# Design review: a minibinder for a DUF2591 domain-containing protein

Target, a DUF2591 domain-containing protein from Pseudomonadota (possibly one domain of it): MTDRELLERAARAAGIDAEFHPDEAYESEGMWLKGARSPDNSAYWNPLHDDGDALRLAVALRMNLVLVTFGASARCEDAPSKWADENLSATDDPYAATRRAIVRAAAAMCPTEGGEG

Starting design, a 92-residue minibinder: SDEEAEAMEKLARQLYEAAKELVDLIKEARKNSGADSKVRLRQLKIAGEAVHHMMTNAIEKFEAEGEDTPLSKKSRRNIREAHAALGEALAQ

Predicted complex (target, then binder):
């Protein structure tokens, strides 16, 4: 599943009215919040790259988070069998792994056309 | 690579140690009957379910790799045993 697909599904699961914008300076990509007039950071939603967006997503979906030295796991409370795991190696960024687990757990709440691959 | 093999062995050791500790903590929490013990047990079971799922993924991966897995036979056996023990502890 691509990062675009993850973000689109996570936004849908959280009820966030946004669309994906791939052409951004500084290698940014993410969900443009509909109704925003400016491409500044307040118009953007990307829980893969922004800690605040990820934390708000986890809270909105009532996630269980398990953070250990070797990984992060997330699940939505309403889907307790759907864990999203991110393993950590010595060189990995634990913040990025945690954000990715959160986004993947959110995306799992909204399996639309094609289902989970 | 030697670095990939070392990382996999480290992860397997970390999973094994976490599972053993969680098994002990869950069994100990079940011996207590207070309201605080029930909350603690629920939280331990949530943590145990996450670690158990991480171990399931690791087992599925090295079984799919077969003889090509960089994980030693001893580490594979240890993970399978700890995975089973944690699963049993969770299934109260």

The site lay on the target's strands and adjoining loops. Binder helix 1 packed against the target's loop residue Phe70 through Leu11, Gln14, Leu15 and Ala18. Helix 2 covered the target's Asn64, Val66, Phe70, Gly71 and Trp83, and made polar contacts with its Arg75 and Asp85.

All structures and binding effects described here were computed, not measured. Each trial mutated the binder and was compared with the working design, the best one up to that point.

## Trial 1: positions 49 and 50

With E49A and A50K, the predicted association with the target deteriorated sharply, and no reliable pose emerged. On binder helix 2, Glu49 had formed a salt bridge with target Arg75 and leaned on Trp83, while Ala50 sat against target Val66 and Trp83. Losing the charge pair and crowding a hydrophobic spot with lysine could both have contributed.

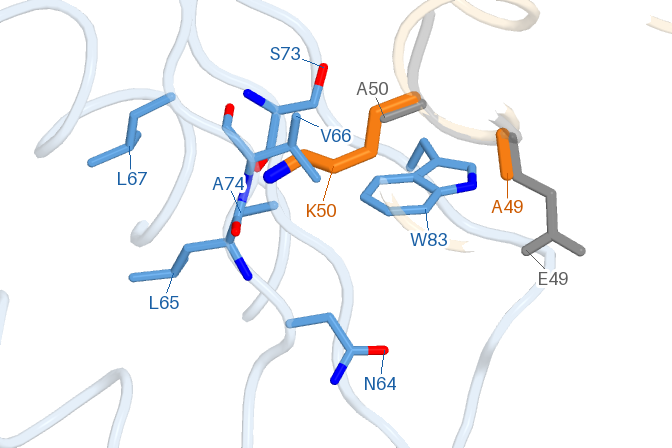
A50K and E49A overlaid on the earlier pose near target Val66 and Trp83, with old side chains gray, new ones orange and target residues blue. These views use one predicted model apiece and draw its polar contacts as dashes; only those that persist from model to model count as bonds in the text.

## Trial 2: position 49

With E49K alone in place, predicted binding was weaker than for the working design. The binder could not be placed with confidence, but the chemistry suggests a cause: a positive side chain had replaced the acidic partner of target Arg75.

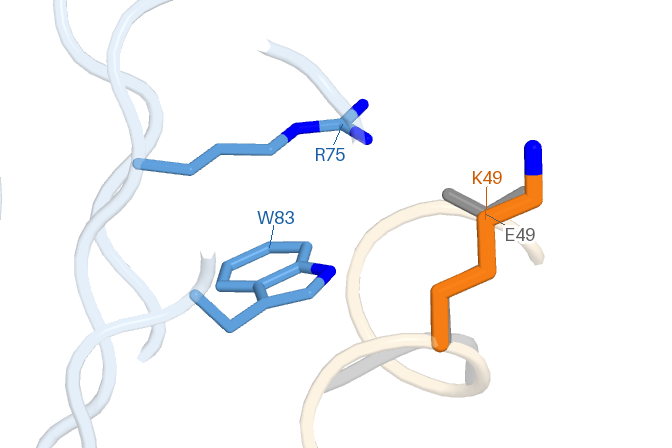
E49K beside target Arg75 and Trp83.

## Trial 3: positions 46, 53 and 57

The I46N, H53F and N57Q variant was predicted to bind far less favorably, with no dependable pose. Binder Ile46 had packed on target Asn64 and Trp83, His53 had packed on Trp83, and both His53 and Asn57 had hydrogen-bonded to target Asp85. Asparagine offers less hydrophobic surface than isoleucine, and phenylalanine cannot donate histidine's hydrogen bond, but the three effects could not be separated.

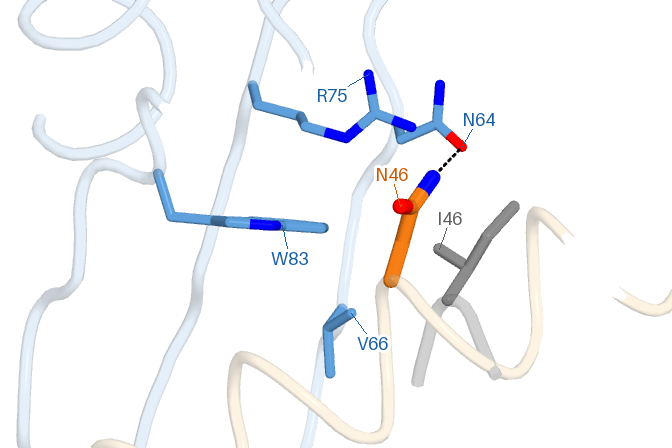
I46N among target Asn64, Val66, Arg75 and Trp83.

## Trial 4: position 53

With H53R, the modelled association deteriorated and the pose became uncertain. Arginine could in principle pair with target Asp85, but the compact histidine ring probably fitted better where it could touch both that residue and Trp83.

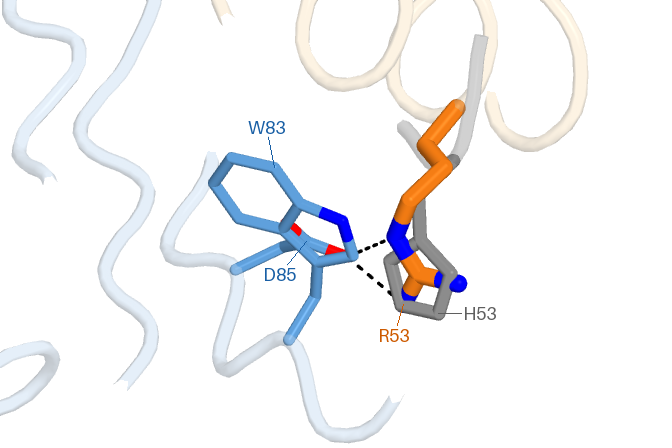
H53R beside target Trp83 and Asp85.

## Trial 5: position 57

With N57R in place, predicted binding was about the same as for the working design. Binder Asn57 had hydrogen-bonded to target Asp85; arginine packed against that residue, formed a salt bridge with it and bonded to its backbone. It also approached target Arg104, whose like charge may have offset the gain. The mutation was not kept.

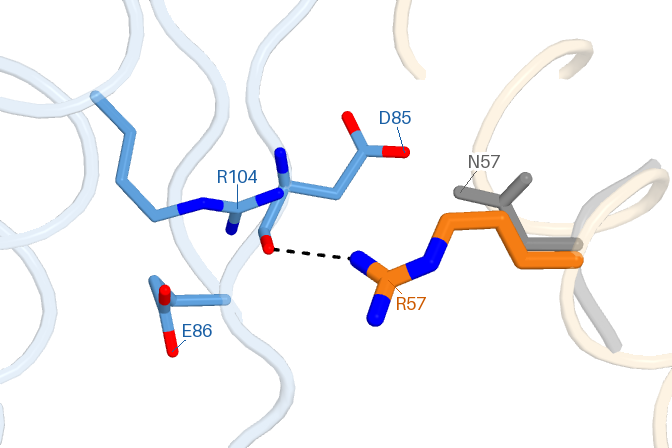
N57R near target Asp85, Glu86 and Arg104.

## Trial 6: positions 49 and 50

In the modelled complex, the E49K and A50D variant bound far less favorably, leaving no trustworthy pose. The decline exceeded that for E49K alone, so Asp50 appeared to add its own penalty. Burying a carboxylate against target Val66 and Trp83 would be costly.

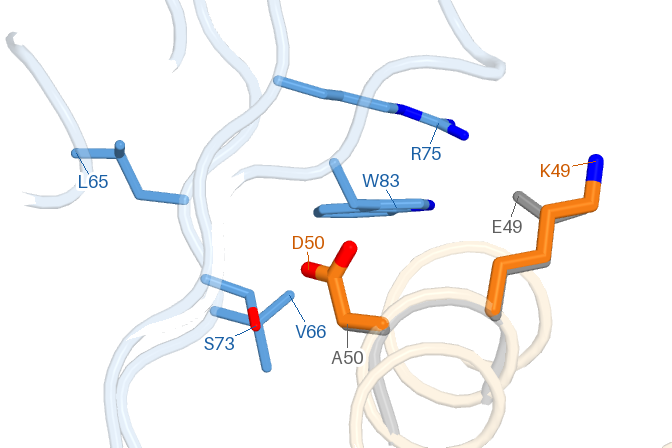
A50D and E49K overlaid on the earlier pose near target Val66, Arg75 and Trp83.

## Trial 7: positions 14 and 54

With Q14N and M54R, the predicted association improved, and this became the working design. On helix 1, Asn14 packed on target Phe70 as glutamine had. On helix 2, Met54 had rested on target Phe70 and Gly71, whereas Arg54 hydrogen-bonded to the backbones of target Ala72 and Glu86, bonded to Ser73 and Asn87, and packed on Asp85.

Arginine's reach and multiple donors suit such a cluster of strand acceptors. That network was the likelier source of the gain, although neither mutation was tested alone.

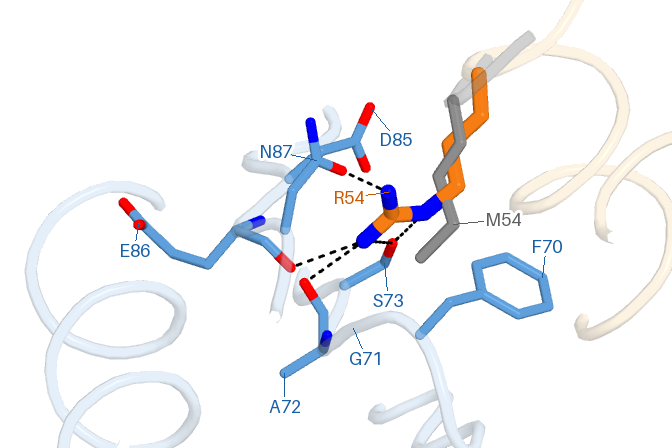
M54R among target Ala72, Ser73, Asp85, Glu86 and Asn87.

## Trial 8: position 11

With L11Y in place, predicted binding was stronger, and the mutation was carried forward. Binder Leu11 no longer touched the target consistently in the working design. The larger tyrosine reached target Phe70 and Asn87, plausibly filling a gap with its ring. Binder Arg54 also gained a salt bridge with target Asp85.

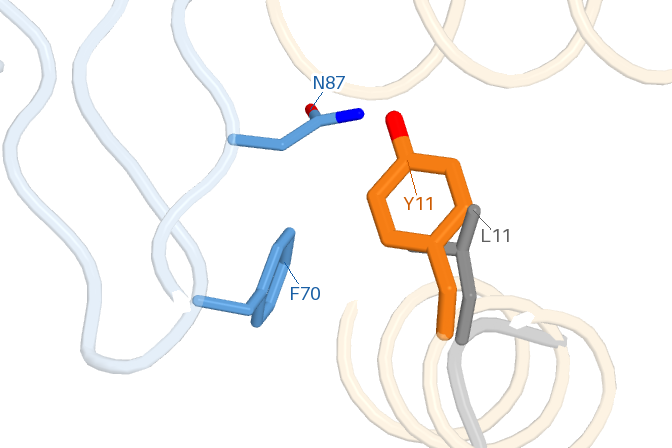
L11Y beside target Phe70 and Asn87.

## Trial 9: positions 14, 54 and 57

The N14Q, R54M and N57A variant was predicted to bind less favorably than the working design. Binder Gln14 still packed on target Phe70, and Ala57 gave up only a glancing contact with Asp85. Met54 packed on target Phe70, Gly71 and Asp85 but lacked arginine's hydrogen bonds and salt bridge, the most likely reason for the decline.

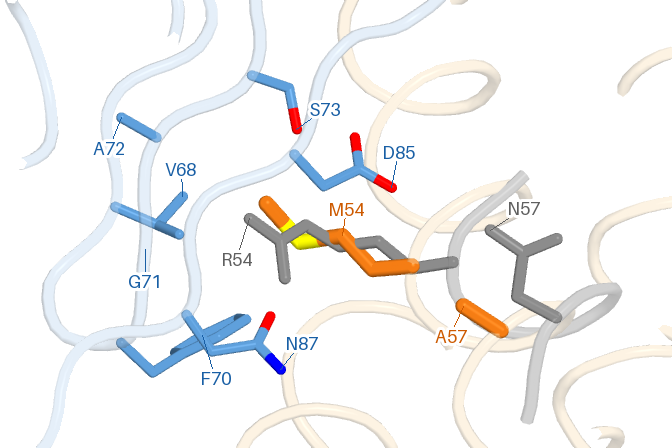
R54M and N57A near target Phe70, Gly71, Ser73 and Asp85.

## Trial 10: positions 30 and 57

With R30I and N57A, the computed association improved, and both mutations were kept. Position 30 on helix 1 made no lasting target contact before or after, and Ala57 dropped asparagine's marginal touch on target Asp85. A salt bridge between binder Arg42 and target Glu77 also disappeared. The contacts did not explain the gain.

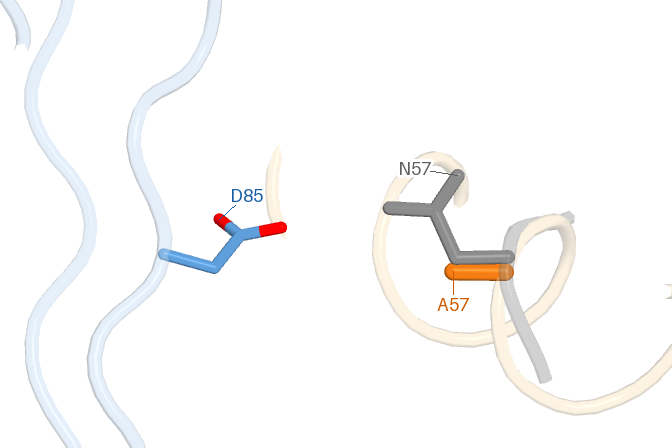
N57A near target Asp85.

## Trial 11: positions 36, 40 and 49

With D36K, R40K and E49D in place, predicted binding was weaker. Binder positions 36 and 40 on helix 2 stayed clear of the target. Asp49 retained the salt bridge with target Arg75 but hydrogen-bonded to Trp83 instead of packing on it, and binder Arg42 regained target Glu77. The shorter acid may have covered the tryptophan less well, though it was not tested alone.

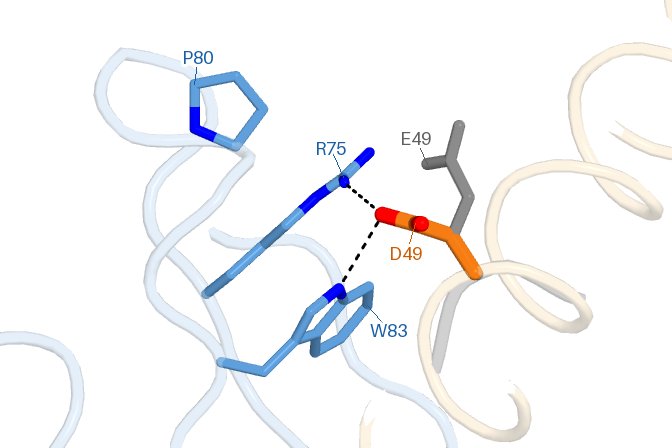
E49D near target Arg75, Pro80 and Trp83.

## Trial 12: position 10

In the modelled complex, the K10E variant bound about as favorably as the working design, and it was not adopted. Neither side chain at this helix 1 position engaged the target, consistent with the charge reversal having little effect.

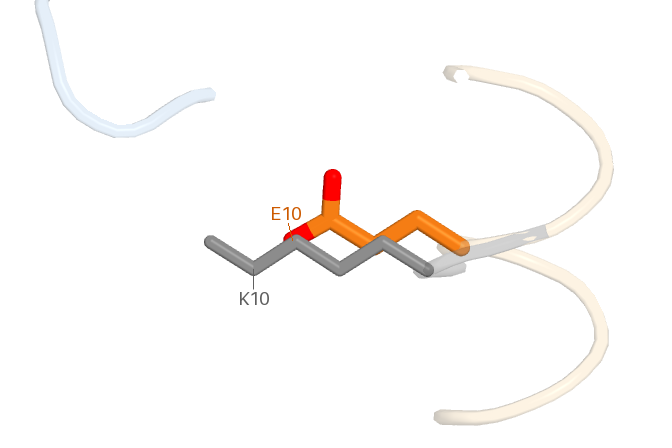
K10E, with no target residue close enough to draw.

## Trial 13: positions 18 and 49

With A18I and E49D, the predicted association deteriorated severely. Binder Ile18 packed on target Phe70 as alanine had, and Asp49 again kept the Arg75 salt bridge while trading packing on target Trp83 for a hydrogen bond. The branched isoleucine may have crowded Phe70, but the contacts alone did not account for so large a drop.

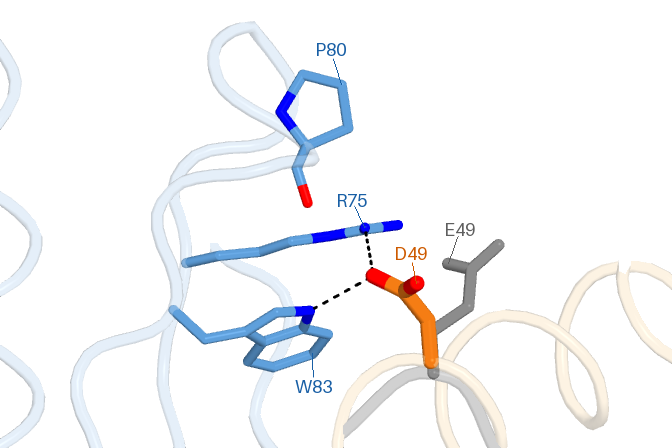
E49D beside target Arg75, Pro80 and Trp83.

## Trial 14: positions 11 and 49

With Y11L and E49I in place, predicted binding was much weaker, and no convincing pose remained. The first mutation reversed trial 8, removing the ring that reached target Phe70 and Asn87. The second left target Arg75 without its acidic partner, so both flanks of the interface probably suffered.

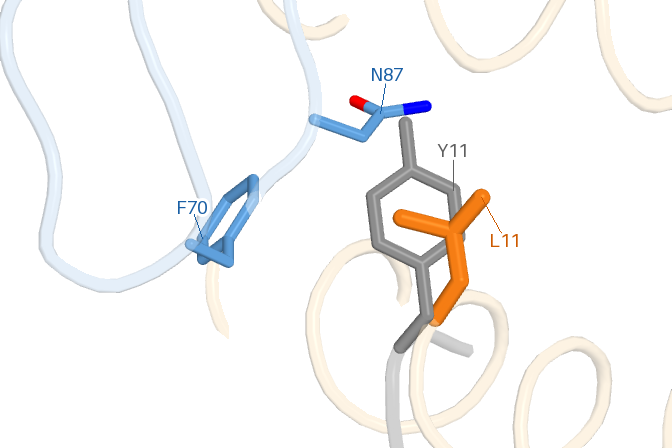
Y11L beside target Phe70 and Asn87.

## Trial 15: positions 49, 50 and 54

The E49R, A50K and R54K variant was computed to bind far less favorably and could not be placed reliably. Binder Arg49 would be expected to repel target Arg75, and Lys50 to crowd target Val66 and Trp83. Lys54 kept a positive charge but lacked arginine's broad array of donors. Any of these could have contributed.

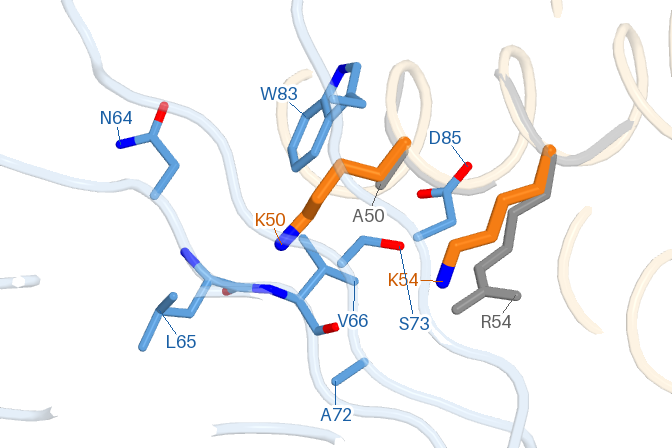
R54K and A50K overlaid on the earlier pose near target Val66, Ser73, Trp83 and Asp85.

## Trial 16: positions 24, 40 and 51

With D24V, R40K and V51I, the modelled association improved, and all three mutations entered the working design. Binder positions 24 and 40 remained out of contact. On helix 2, Val51 had made no steady contact, but isoleucine, one carbon larger, packed on target Phe70. Binder Ala18 lost its contact with that ring, while binder Arg42 recovered its salt bridge with target Glu77. The new packing was a plausible contributor, though it was not isolated.

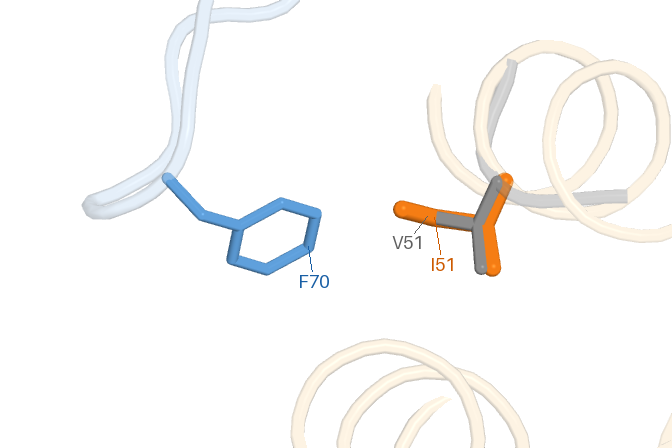
V51I beside target Phe70.

## Trial 17: positions 42 and 54

With R42Y and R54T in place, predicted binding was far weaker, with no well-defined pose. Tyrosine could not replace the salt bridge from binder Arg42 to target Glu77. Threonine was probably too short to reproduce the Arg54 network across the target's strands.

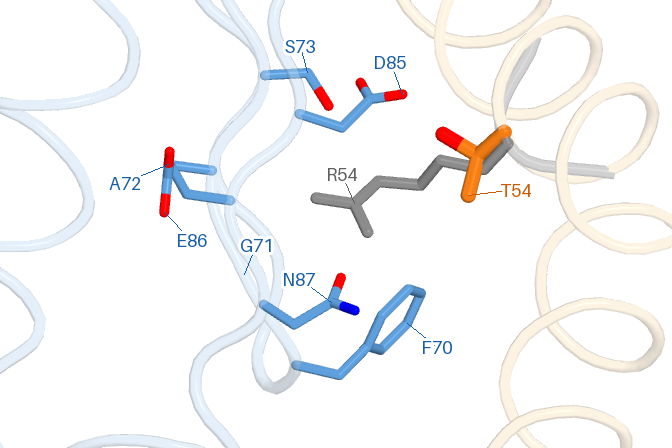
R54T overlaid on the earlier pose near target Ala72, Ser73, Asp85, Glu86 and Asn87.

## Trial 18: positions 49 and 53

The E49Q and H53S variant was predicted to bind much less favorably. Binder Gln49 hydrogen-bonded to target Arg75 but lost the salt bridge and the packing on Trp83. Ser53 only grazed target Trp83 and lacked histidine's bond to Asp85. Together, the mutations appeared to uncover the tryptophan and weaken the polar contacts on either side.

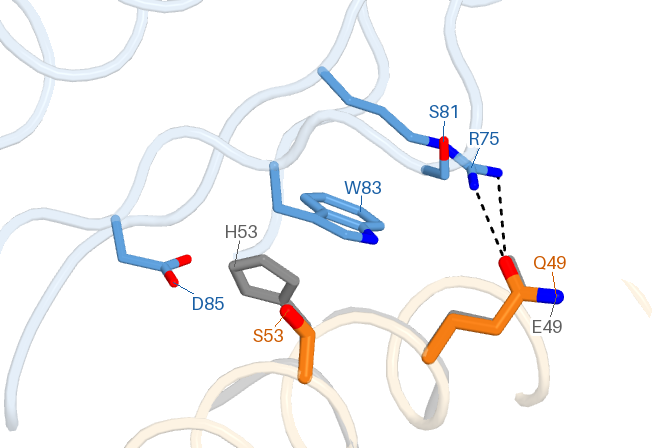
H53S and E49Q near target Arg75, Trp83 and Asp85.

## Trial 19: positions 14 and 54

With N14D and R54I, the predicted association deteriorated greatly, and the binding pose was unresolved. Binder Asp14 put a charge at a position that had packed on target Phe70. Isoleucine could supply none of the side-chain hydrogen bonds of binder Arg54 or its salt bridge with target Asp85, probably a substantial part of the loss.

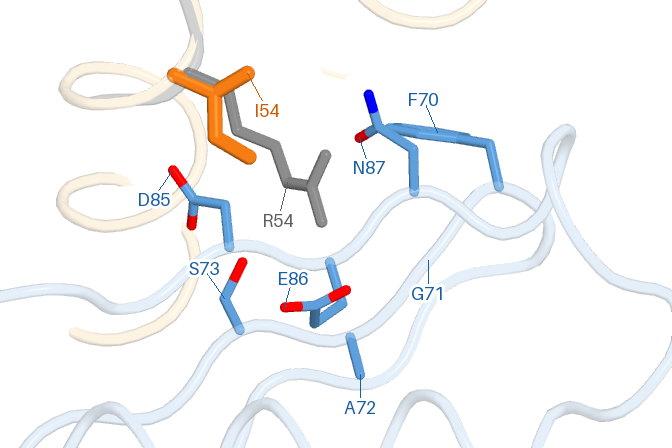
R54I overlaid on the earlier pose near target Phe70, Ser73, Asp85 and Asn87.

## The final design

The best design overall came from trial 16: SDEEAEAMEKYARNLYEAAKELVVLIKEAIKNSGADSKVKLRQLKIAGEAIHHRMTAAIEKFEAEGEDTPLSKKSRRNIREAHAALGEALAQ

It carried L11Y, Q14N, D24V, R30I, R40K, V51I, M54R and N57A. Its interface was modelled with confidence, and it was predicted to bind far better than the starting design.

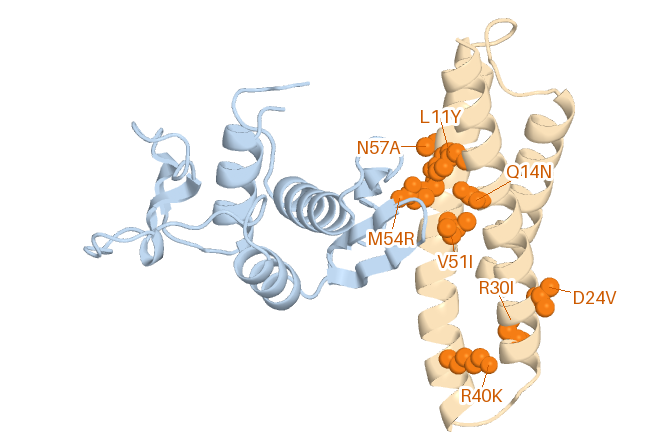
The whole final complex, with the target pale blue, the binder pale orange and side chains that differ from the start as orange spheres.

## What the target wants from a binder

The predictions favored close packing around two target aromatics. Phe70 was covered by binder Tyr11, Asn14, Leu15 and Ile51, with tyrosine at 11 the only gain traced to a single mutation. Trp83 was covered by binder Ile46, Glu49, Ala50 and His53. There, the results pointed to a hydrophobic side chain at 46 and a small, uncharged one at 50, which also met target Val66.

Three binder positions supplied the main polar contacts: glutamate at 49 to pair with target Arg75, histidine at 53 to span target Trp83 and Asp85, and arginine at 54 to engage target Ala72, Ser73, Asp85, Glu86 and Asn87. The salt bridge from binder Arg42 to target Glu77 came and went without tracking the outcomes, and position 57 needed no target contact.

The predictions argued against a positive charge at 49, either charge at 50, and replacing His53 or Arg54. Even aspartate or glutamine at 49 appeared only in variants predicted to bind less well, as did isoleucine at 18. Most of this evidence came from combined mutations, so it is firmest for E49K and H53R, which were tested alone.